# An antibody against a Pseudomonas PH domain-containing protein

An arginine stands on a strand of this target, held between two acidic side chains of the antibody's heavy chain. Around it lie more strand residues, loops and helices. The target is a PH domain-containing protein from Pseudomonas, possibly just one domain of it, and the binder is an antibody Fv.

Target sequence: MTPAEREHDAQLAEAYWATRERKTFAVDMAAGDGRKTTYHRTIYVRASTAQEATDWAREHRSMFNTPKQVGFRARLAGPMELGCTAR

Starting design: VH: EVQLQESGAELVRPGTSVKMSCKAAGYTFTGYYMGWVKQRPGHGLEWIGDIYPGNGGANYNEKFKGKATLTADTSSSTAYMQLSSLTSEDSALYYCARESWSIPFAYAYWGQGTLVTVSA VL: DIVMTQSPASLSASVGETVTITCRASENIESYLTWYQQKQGKSPQLLVYNANKLAEGVPSRFSGSGSGTQFSLKINSLQPEDFGSYYCQHFYHTPLTFGTGTKLEIK

The predicted pose of the binder on its target:
Amino acid sequence: MTPAEREHDAQLAEAYWATRERKTFAVDMAAGDGRKTTYHRTIYVRASTAQEATDWAREHRSMFNTPKQVGFRARLAGPMELGCTAR
Amino acid sequence: EVQLQESGAELVRPGTSVKMSCKAAGYTFTGYYMGWVKQRPGHGLEWIGDIYPGNGGANYNEKFKGKATLTADTSSSTAYMQLSSLTSEDSALYYCARESWSIPFAYAYWGQGTLVTVSA
Amino acid sequence: DIVMTQSPASLSASVGETVTITCRASENIESYLTWYQQKQGKSPQLLVYNANKLAEGVPSRFSGSGSGTQFSLKINSLQPEDFGSYYCQHFYHTPLTFGTGTKLEIK
């Protein structure tokens, strides 16, 4: 997807998930050395809240070979990013 | 050199909207989260939300959902925040700040702030 | 939401003294804690990230410590340029809340 398509997809995410109790979150896991990124991976987690999704990723970090010092950021996954819409 | 240049001060009436900008230079705009922070005298710093311009994904503090809308224009390397239905509680200094995947999450670079004054 | 509480709210100290500012998180945030300095009329400036790592260009008289729920910023041999406000912020999960702030005044 182009940057414009990604932005549009992100704007659709809120509405797409608004009526669903369980949502798909994209959880970015990243680490660096102060100058450059040394690890980056996005995983997708089914959860009710961003905090729940983040907690799951944090608990299961060994499955993804993360460094010990890794940051987490959860966002609602866009429907286009997941292949869930014709748009 | 990383630079974040925010738009100028705004004097606006209650019930209207305002859109401020944060122009980024000196780095790859799409590779870093951009955060937005509110500061009022006596209330310290409040995190509004952030946006990742590489995919347009935004995260909001629940307190600001419906109030703030974060967008990014990758062609101009500019992040935007729109505040709607303005009240006197929205009078504040608003910062943009850059986060990096290459620094364990911290706001290493800040804009100079946009002062919003909501006055009848 | 994780509540970040700083103490003291304000502090006066003389040049050359050592001061310690604390930040307490309402939940375990591991080491995802950042310290900022804000001088009057200026934007916040990064001092410490990941609880104990000094940002580039920050004098070695600053040090951060702690993990879990309790964190400290220590300033050794206080200098005139160190006065201002200090804030902690967590980066554990959104919202990325800030501490309540500590105002440091130099006698």

That arginine is the target's R73, and its partners are heavy-chain D50 and E99. Numbering runs sequentially along each chain shown, not by an antibody scheme. Everything here is computational: structures and outcomes alike come from prediction, not from an assay. Each design is built on, and compared with, the best so far, called the baseline.

## CDR-L1, CDR-L3 and the tip of CDR-H3

How would you characterise binding after light-chain E30→D + Y92→R? It is predicted to be impaired. In the baseline, E30 forms a salt bridge with the target's helical R61, while Y92 lies against the target's R58 and hydrogen-bonds to it through its own backbone. The new design has no reliable placement on the target, and either mutation could be responsible.

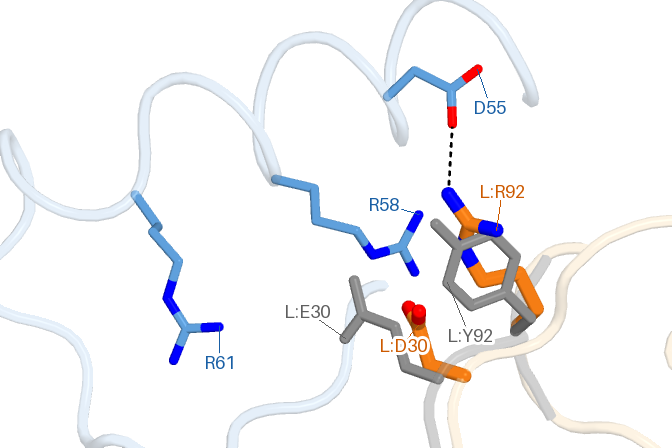
Light-chain E30→D + Y92→R near the target's D55, R58 and R61, with old side chains gray, new ones orange and target residues blue. In every panel, a dashed line is a polar contact in that particular model; the text counts only contacts that most of the models share.

Does heavy-chain S102→G affect binding? It doesn't appear to in the prediction. This CDR-H3 serine makes backbone hydrogen bonds with the target's loop at D33 and G34 and rests against R35 and K36. Glycine only grazes the target's G32 and G34, so those contacts seem dispensable here. The baseline keeps serine.

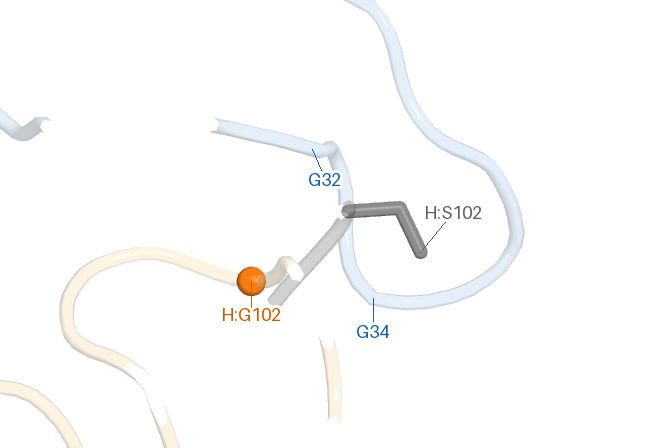
Heavy-chain S102→G beside the target's G32 and G34.

Is light-chain Y92→R alone likely to be harmful? Yes, weaker binding is predicted. No dependable pose emerges, so this mutation is enough to do damage. An aromatic ring can lie flat against an arginine, and losing that fit with the target's R58 is a plausible cause, perhaps compounded by the added positive charge.

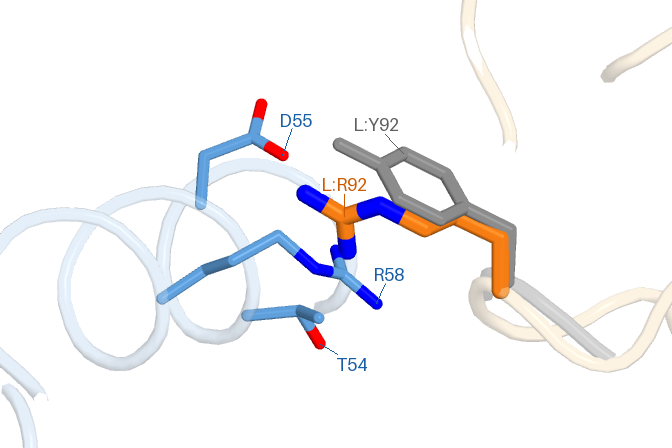
Light-chain Y92→R near the target's T54, D55 and R58.

After heavy-chain G57→N + light-chain E30→D + Y92→F, does the antibody attach better? No, it is expected to attach less well, and its position is uncertain. G57, in CDR-H2, had only skimmed the target's A10 and R75. Phenylalanine keeps the ring and aspartate the charge, though with less reach toward the target's R61. The three effects cannot be separated.

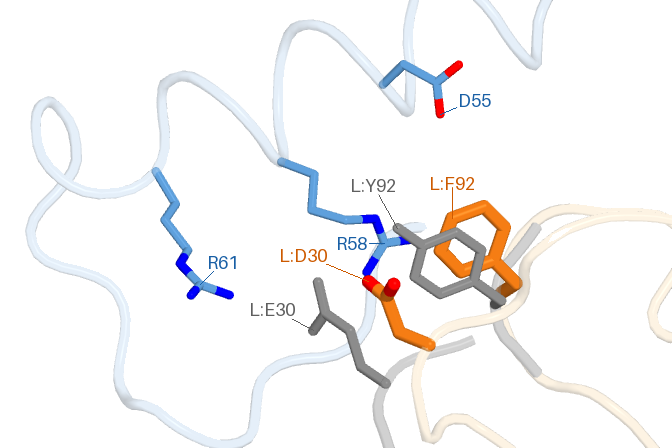
Light-chain E30→D + Y92→F near the target's D55, R58 and R61.

## CDR-H1 and its neighbours

Would you say heavy-chain Y33→N + G54→A + light-chain L96→K outperforms the baseline? It is predicted to underperform, with no trustworthy pose. Y33, in CDR-H1, had hydrogen-bonded to the target's D28 and leaned on R73, while G54 and L96 just brushed the target's R6 and R73 respectively. Losing the ring or bringing lysine near arginine might each hurt.

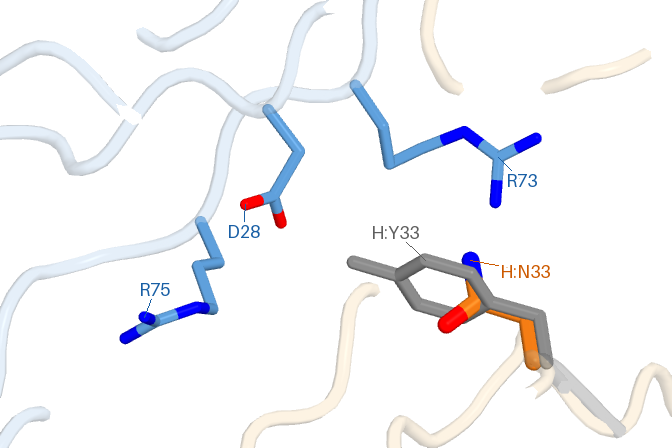
Heavy-chain Y33→N among the target's D28, R73 and R75.

What becomes of binding with heavy-chain Y33→I + N55→A + light-chain Y92→I? Predicted binding is impaired, and again the complex is unresolved. Both tyrosines had rested on target arginines, which branched isoleucine may cover poorly. N55 had only faint contact with the target's R6, E7, A10 and R75. No single mutation can be blamed.

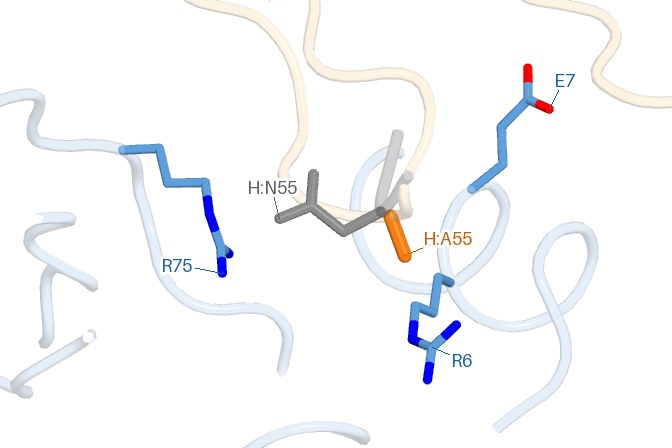
Heavy-chain N55→A near the target's R6, E7 and R75.

## CDR-H3 and the loops it faces

Does heavy-chain P104→L make a difference? It seems to: predicted binding improves greatly. Proline scarcely reached the target's G32, whereas leucine nestles against Q69, V70 and G71, where a loop runs into a strand. Glycine leaves exposed backbone that a nonpolar side chain can cover, which probably explains the gain.

Light-chain Y32 also gains contact with the target's R58, and light-chain Y49 with G34, although heavy-chain W101 leaves the target's D28. This design becomes the baseline.

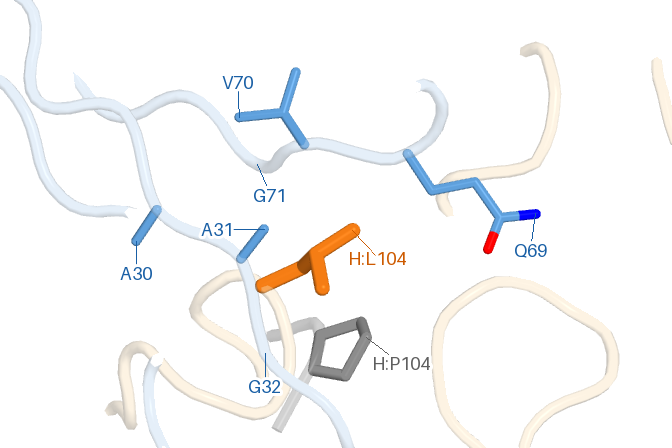
Heavy-chain P104→L among the target's A30, A31, G32, Q69, V70 and G71.

Should we expect harm from heavy-chain S102→F? Yes, it is likely harmful in the model. Phenylalanine still touches the target's G34, R35 and K36, but serine's hydrogen bonds to G34 disappear, and heavy-chain I103 and light-chain Y49 lose that glycine too. Since removing the side chain was tolerated earlier, bulk looks like the problem.

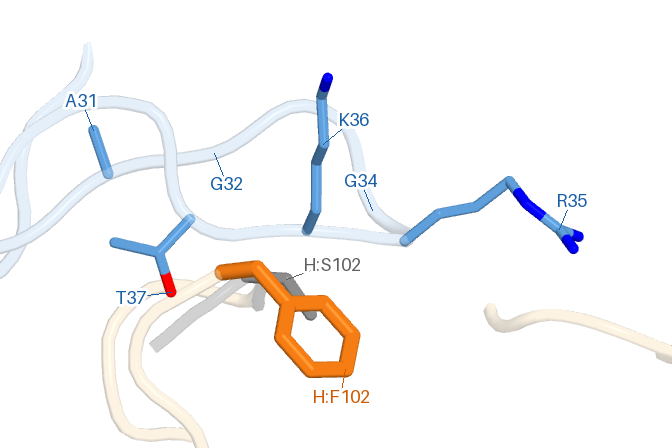
Heavy-chain S102→F beside the target's G34, R35, K36 and T37.

## The strand face

With heavy-chain Y33→W, does the antibody hold on better? No, it is predicted to attach far less well. Tryptophan still lies against the target's R73 and R75, but tyrosine's hydrogen bonds to D28 and the R73 backbone are gone. Heavy-chain Y52, N55 and F105 lose contacts as well. The position seems to suit tyrosine's particular size and hydroxyl, not just any ring.

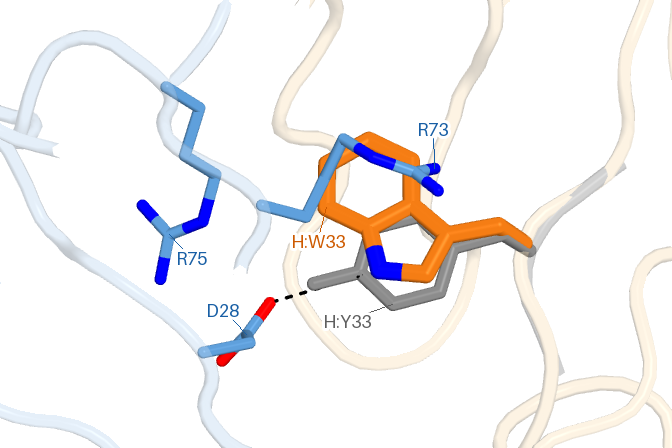
Heavy-chain Y33→W among the target's D28, R73 and R75.

Can heavy-chain Y33→K + light-chain N50→R + K53→H beat the baseline? It falls far short in the prediction, without a credible pose. Lysine replaces the ring beside two target arginines, an unpromising match of charges. But in CDR-L2, N50 had hydrogen-bonded to the target's Q69 and K53 had grazed it, so the blame may be shared.

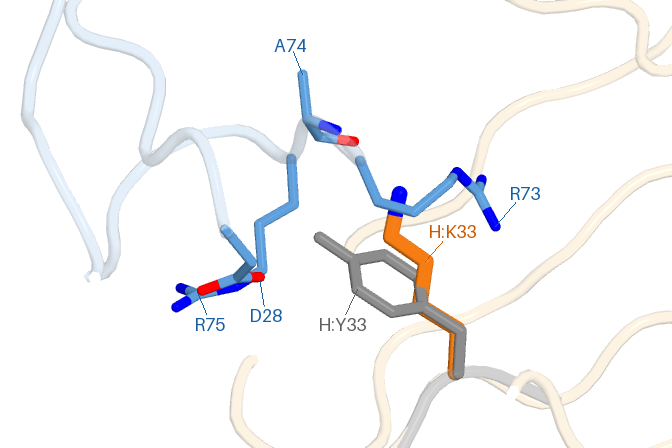
Heavy-chain Y33→K near the target's D28, R73, A74 and R75.

How does binding fare with heavy-chain F105→V? It is computed to be impaired. This CDR-H3 phenylalanine spans two target strands, covering D28 to A30 and G71 to R73, while valine hardly reaches G71. Heavy-chain W101 also slips from the target's A30, T37 and H40 toward G34. Valine is presumably too small to fill the space.

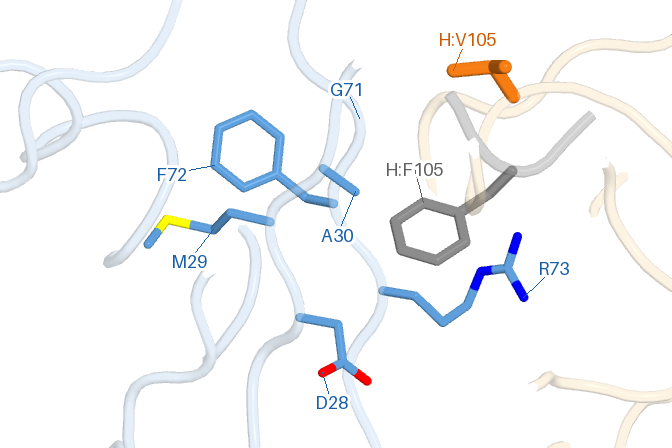
Heavy-chain F105→V against the target's D28, M29, A30, G71, F72 and R73.

Does heavy-chain N55→F + W101→Y + F105→Y change binding? Apparently so: predicted binding weakens sharply. F55 trades a hydrogen bond to the target's L76 backbone for contact with R75 and E81. Y101 gives up tryptophan's seat on the target's A30, T37 and H40, and Y105 retains only G71. The thinner CDR-H3 packing is a likely cause, though no mutation is isolated.

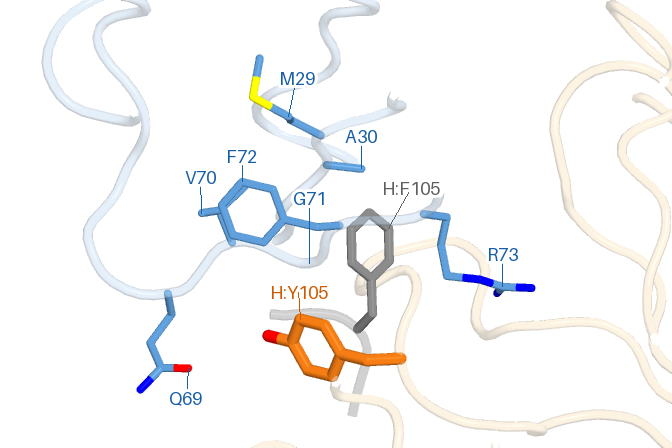
Heavy-chain F105→Y near the target's M29, A30, G71, F72 and R73.

## The light chain around the target's R58 and R73

Is light-chain F91→R + T94→S likely to hurt? No, the prediction is that it helps. F91 had lightly touched the target's R58, and R91 now sits near the like-charged R73. S94, much like the threonine, makes only glancing contact. Heavy-chain W101 regains the target's D28 but loses T37. These contacts do not explain the improvement, and both mutations enter the baseline together.

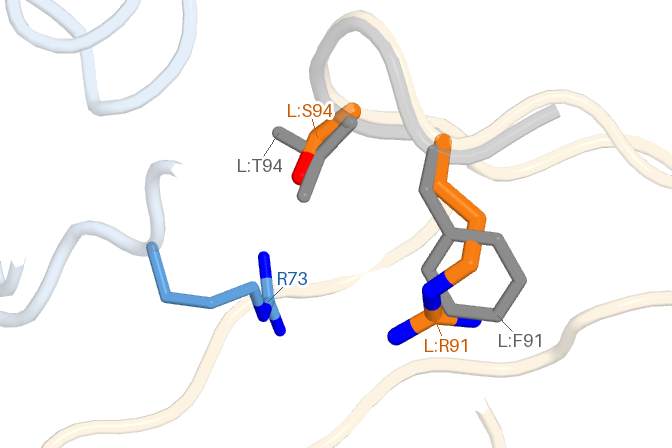
Light-chain F91→R + T94→S near the target's R73.

Does light-chain Y32→S + L96→Q give a firmer attachment? No, a much weaker one is expected. Y32, in CDR-L1, had bridged the target's R58 and F72 and hydrogen-bonded to the V70 backbone, whereas serine makes no lasting contact. Q96 brushes the target's R73 just as leucine did. The missing ring is the likelier cause, although the two were not separated.

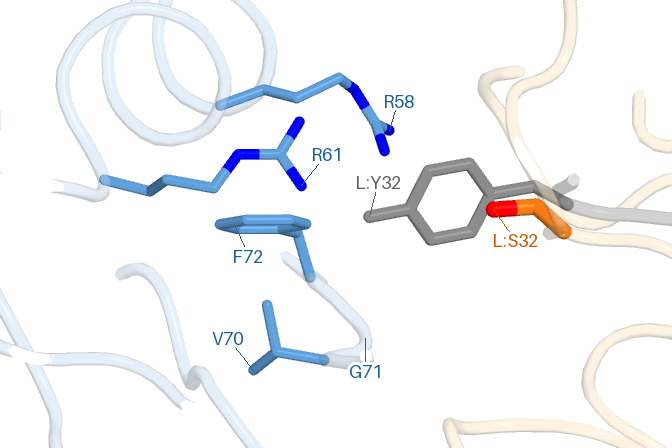
Light-chain Y32→S near the target's R58, R61, V70, G71 and F72.

## The heavy-chain loops

Is it fair to say heavy-chain G57→E outdoes the baseline? No, it is predicted to underperform. Glycine had no steady contact, and glutamate now rests on the target's L76 and hydrogen-bonds to its backbone. Meanwhile heavy-chain Y33 exchanges its hydrogen bonds to the target's D28 and R73 for one to the A74 backbone, which heavy-chain N59 releases. A new contact need not bring a net gain.

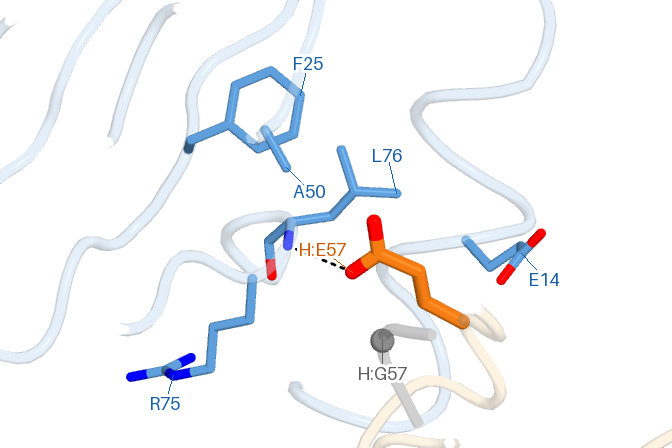
Heavy-chain G57→E near the target's E14, R75 and L76.

What is the outcome of heavy-chain L104→P? Predicted binding is severely impaired, and no convincing pose remains. Restoring proline removes the side chain that covered the target's Q69, V70 and G71, supporting the idea that this patch needs filling.

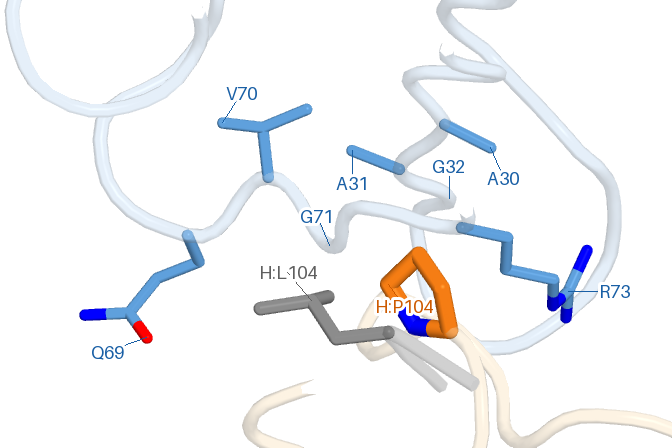
Heavy-chain L104→P near the target's G32, Q69, V70 and G71.

Does heavy-chain G31→S + G57→E + I103→V affect binding? It seems to: modelled binding improves, and all three are kept. S31, like the glycine, has no steady contact, and V103 touches the target's G34 as isoleucine did. E57 reaches the target's L76 and Y33 switches hydrogen bonds, as with G57→E alone.

This time heavy-chain Y52 gains a hydrogen bond to the target's R75, and W101 recovers the target's T37. Since glutamate alone fared worse, the gain seems to need one or both companion mutations, for reasons the contacts leave unclear.

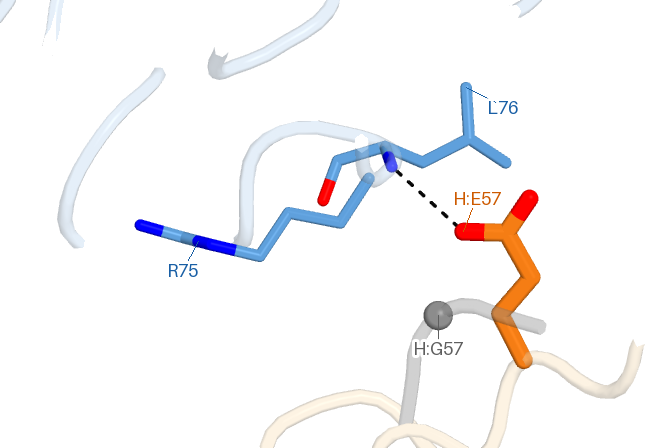
Heavy-chain G57→E beside the target's R75 and L76.

## The whole interface

The best design carries heavy-chain G31→S + G57→E + I103→V + P104→L and light-chain F91→R + T94→S. It is predicted to bind far better than the starting design, and its interface is modelled with confidence.

Final design: VH: EVQLQESGAELVRPGTSVKMSCKAAGYTFTSYYMGWVKQRPGHGLEWIGDIYPGNGEANYNEKFKGKATLTADTSSSTAYMQLSSLTSEDSALYYCARESWSVLFAYAYWGQGTLVTVSA VL: DIVMTQSPASLSASVGETVTITCRASENIESYLTWYQQKQGKSPQLLVYNANKLAEGVPSRFSGSGSGTQFSLKINSLQPEDFGSYYCQHRYHSPLTFGTGTKLEIK

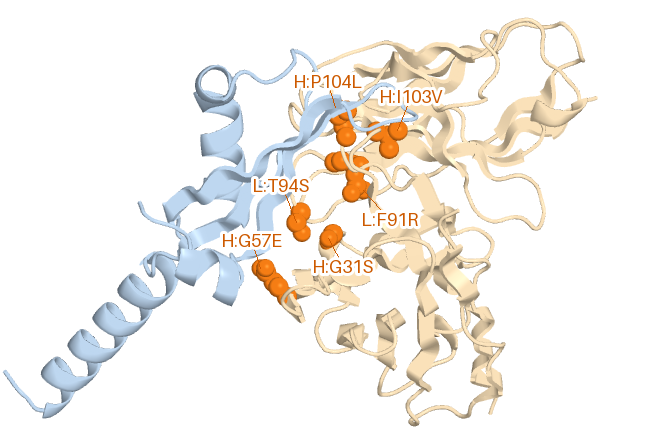
The final complex, with the target pale blue, the binder pale orange and side chains that differ from the start as orange spheres.

So what does this target want? The predictions favor nonpolar cover from CDR-H3: leucine at heavy-chain 104 over the target's V70 and G71, phenylalanine at 105 across the strands, and a small residue at 102 beside the loop. Heavy-chain W101 adds cover over the target's A30, T37 and H40.

They also favor tyrosines against the target's arginines: heavy-chain Y33 on R73 and R75, light-chain Y92 on R58 and, less directly tested, light-chain Y32 on R58. Salt bridges from heavy-chain D50 and E99 to the target's R73, and from light-chain E30 to its R61, persist in the final design, though none was tested alone.

The predictions argue against proline at heavy-chain 104, valine at 105, bulk at 102, tryptophan at 33 and arginine at light-chain 92. Heavy-chain E57 and light-chain R91 are supported only together with the mutations that accompanied them.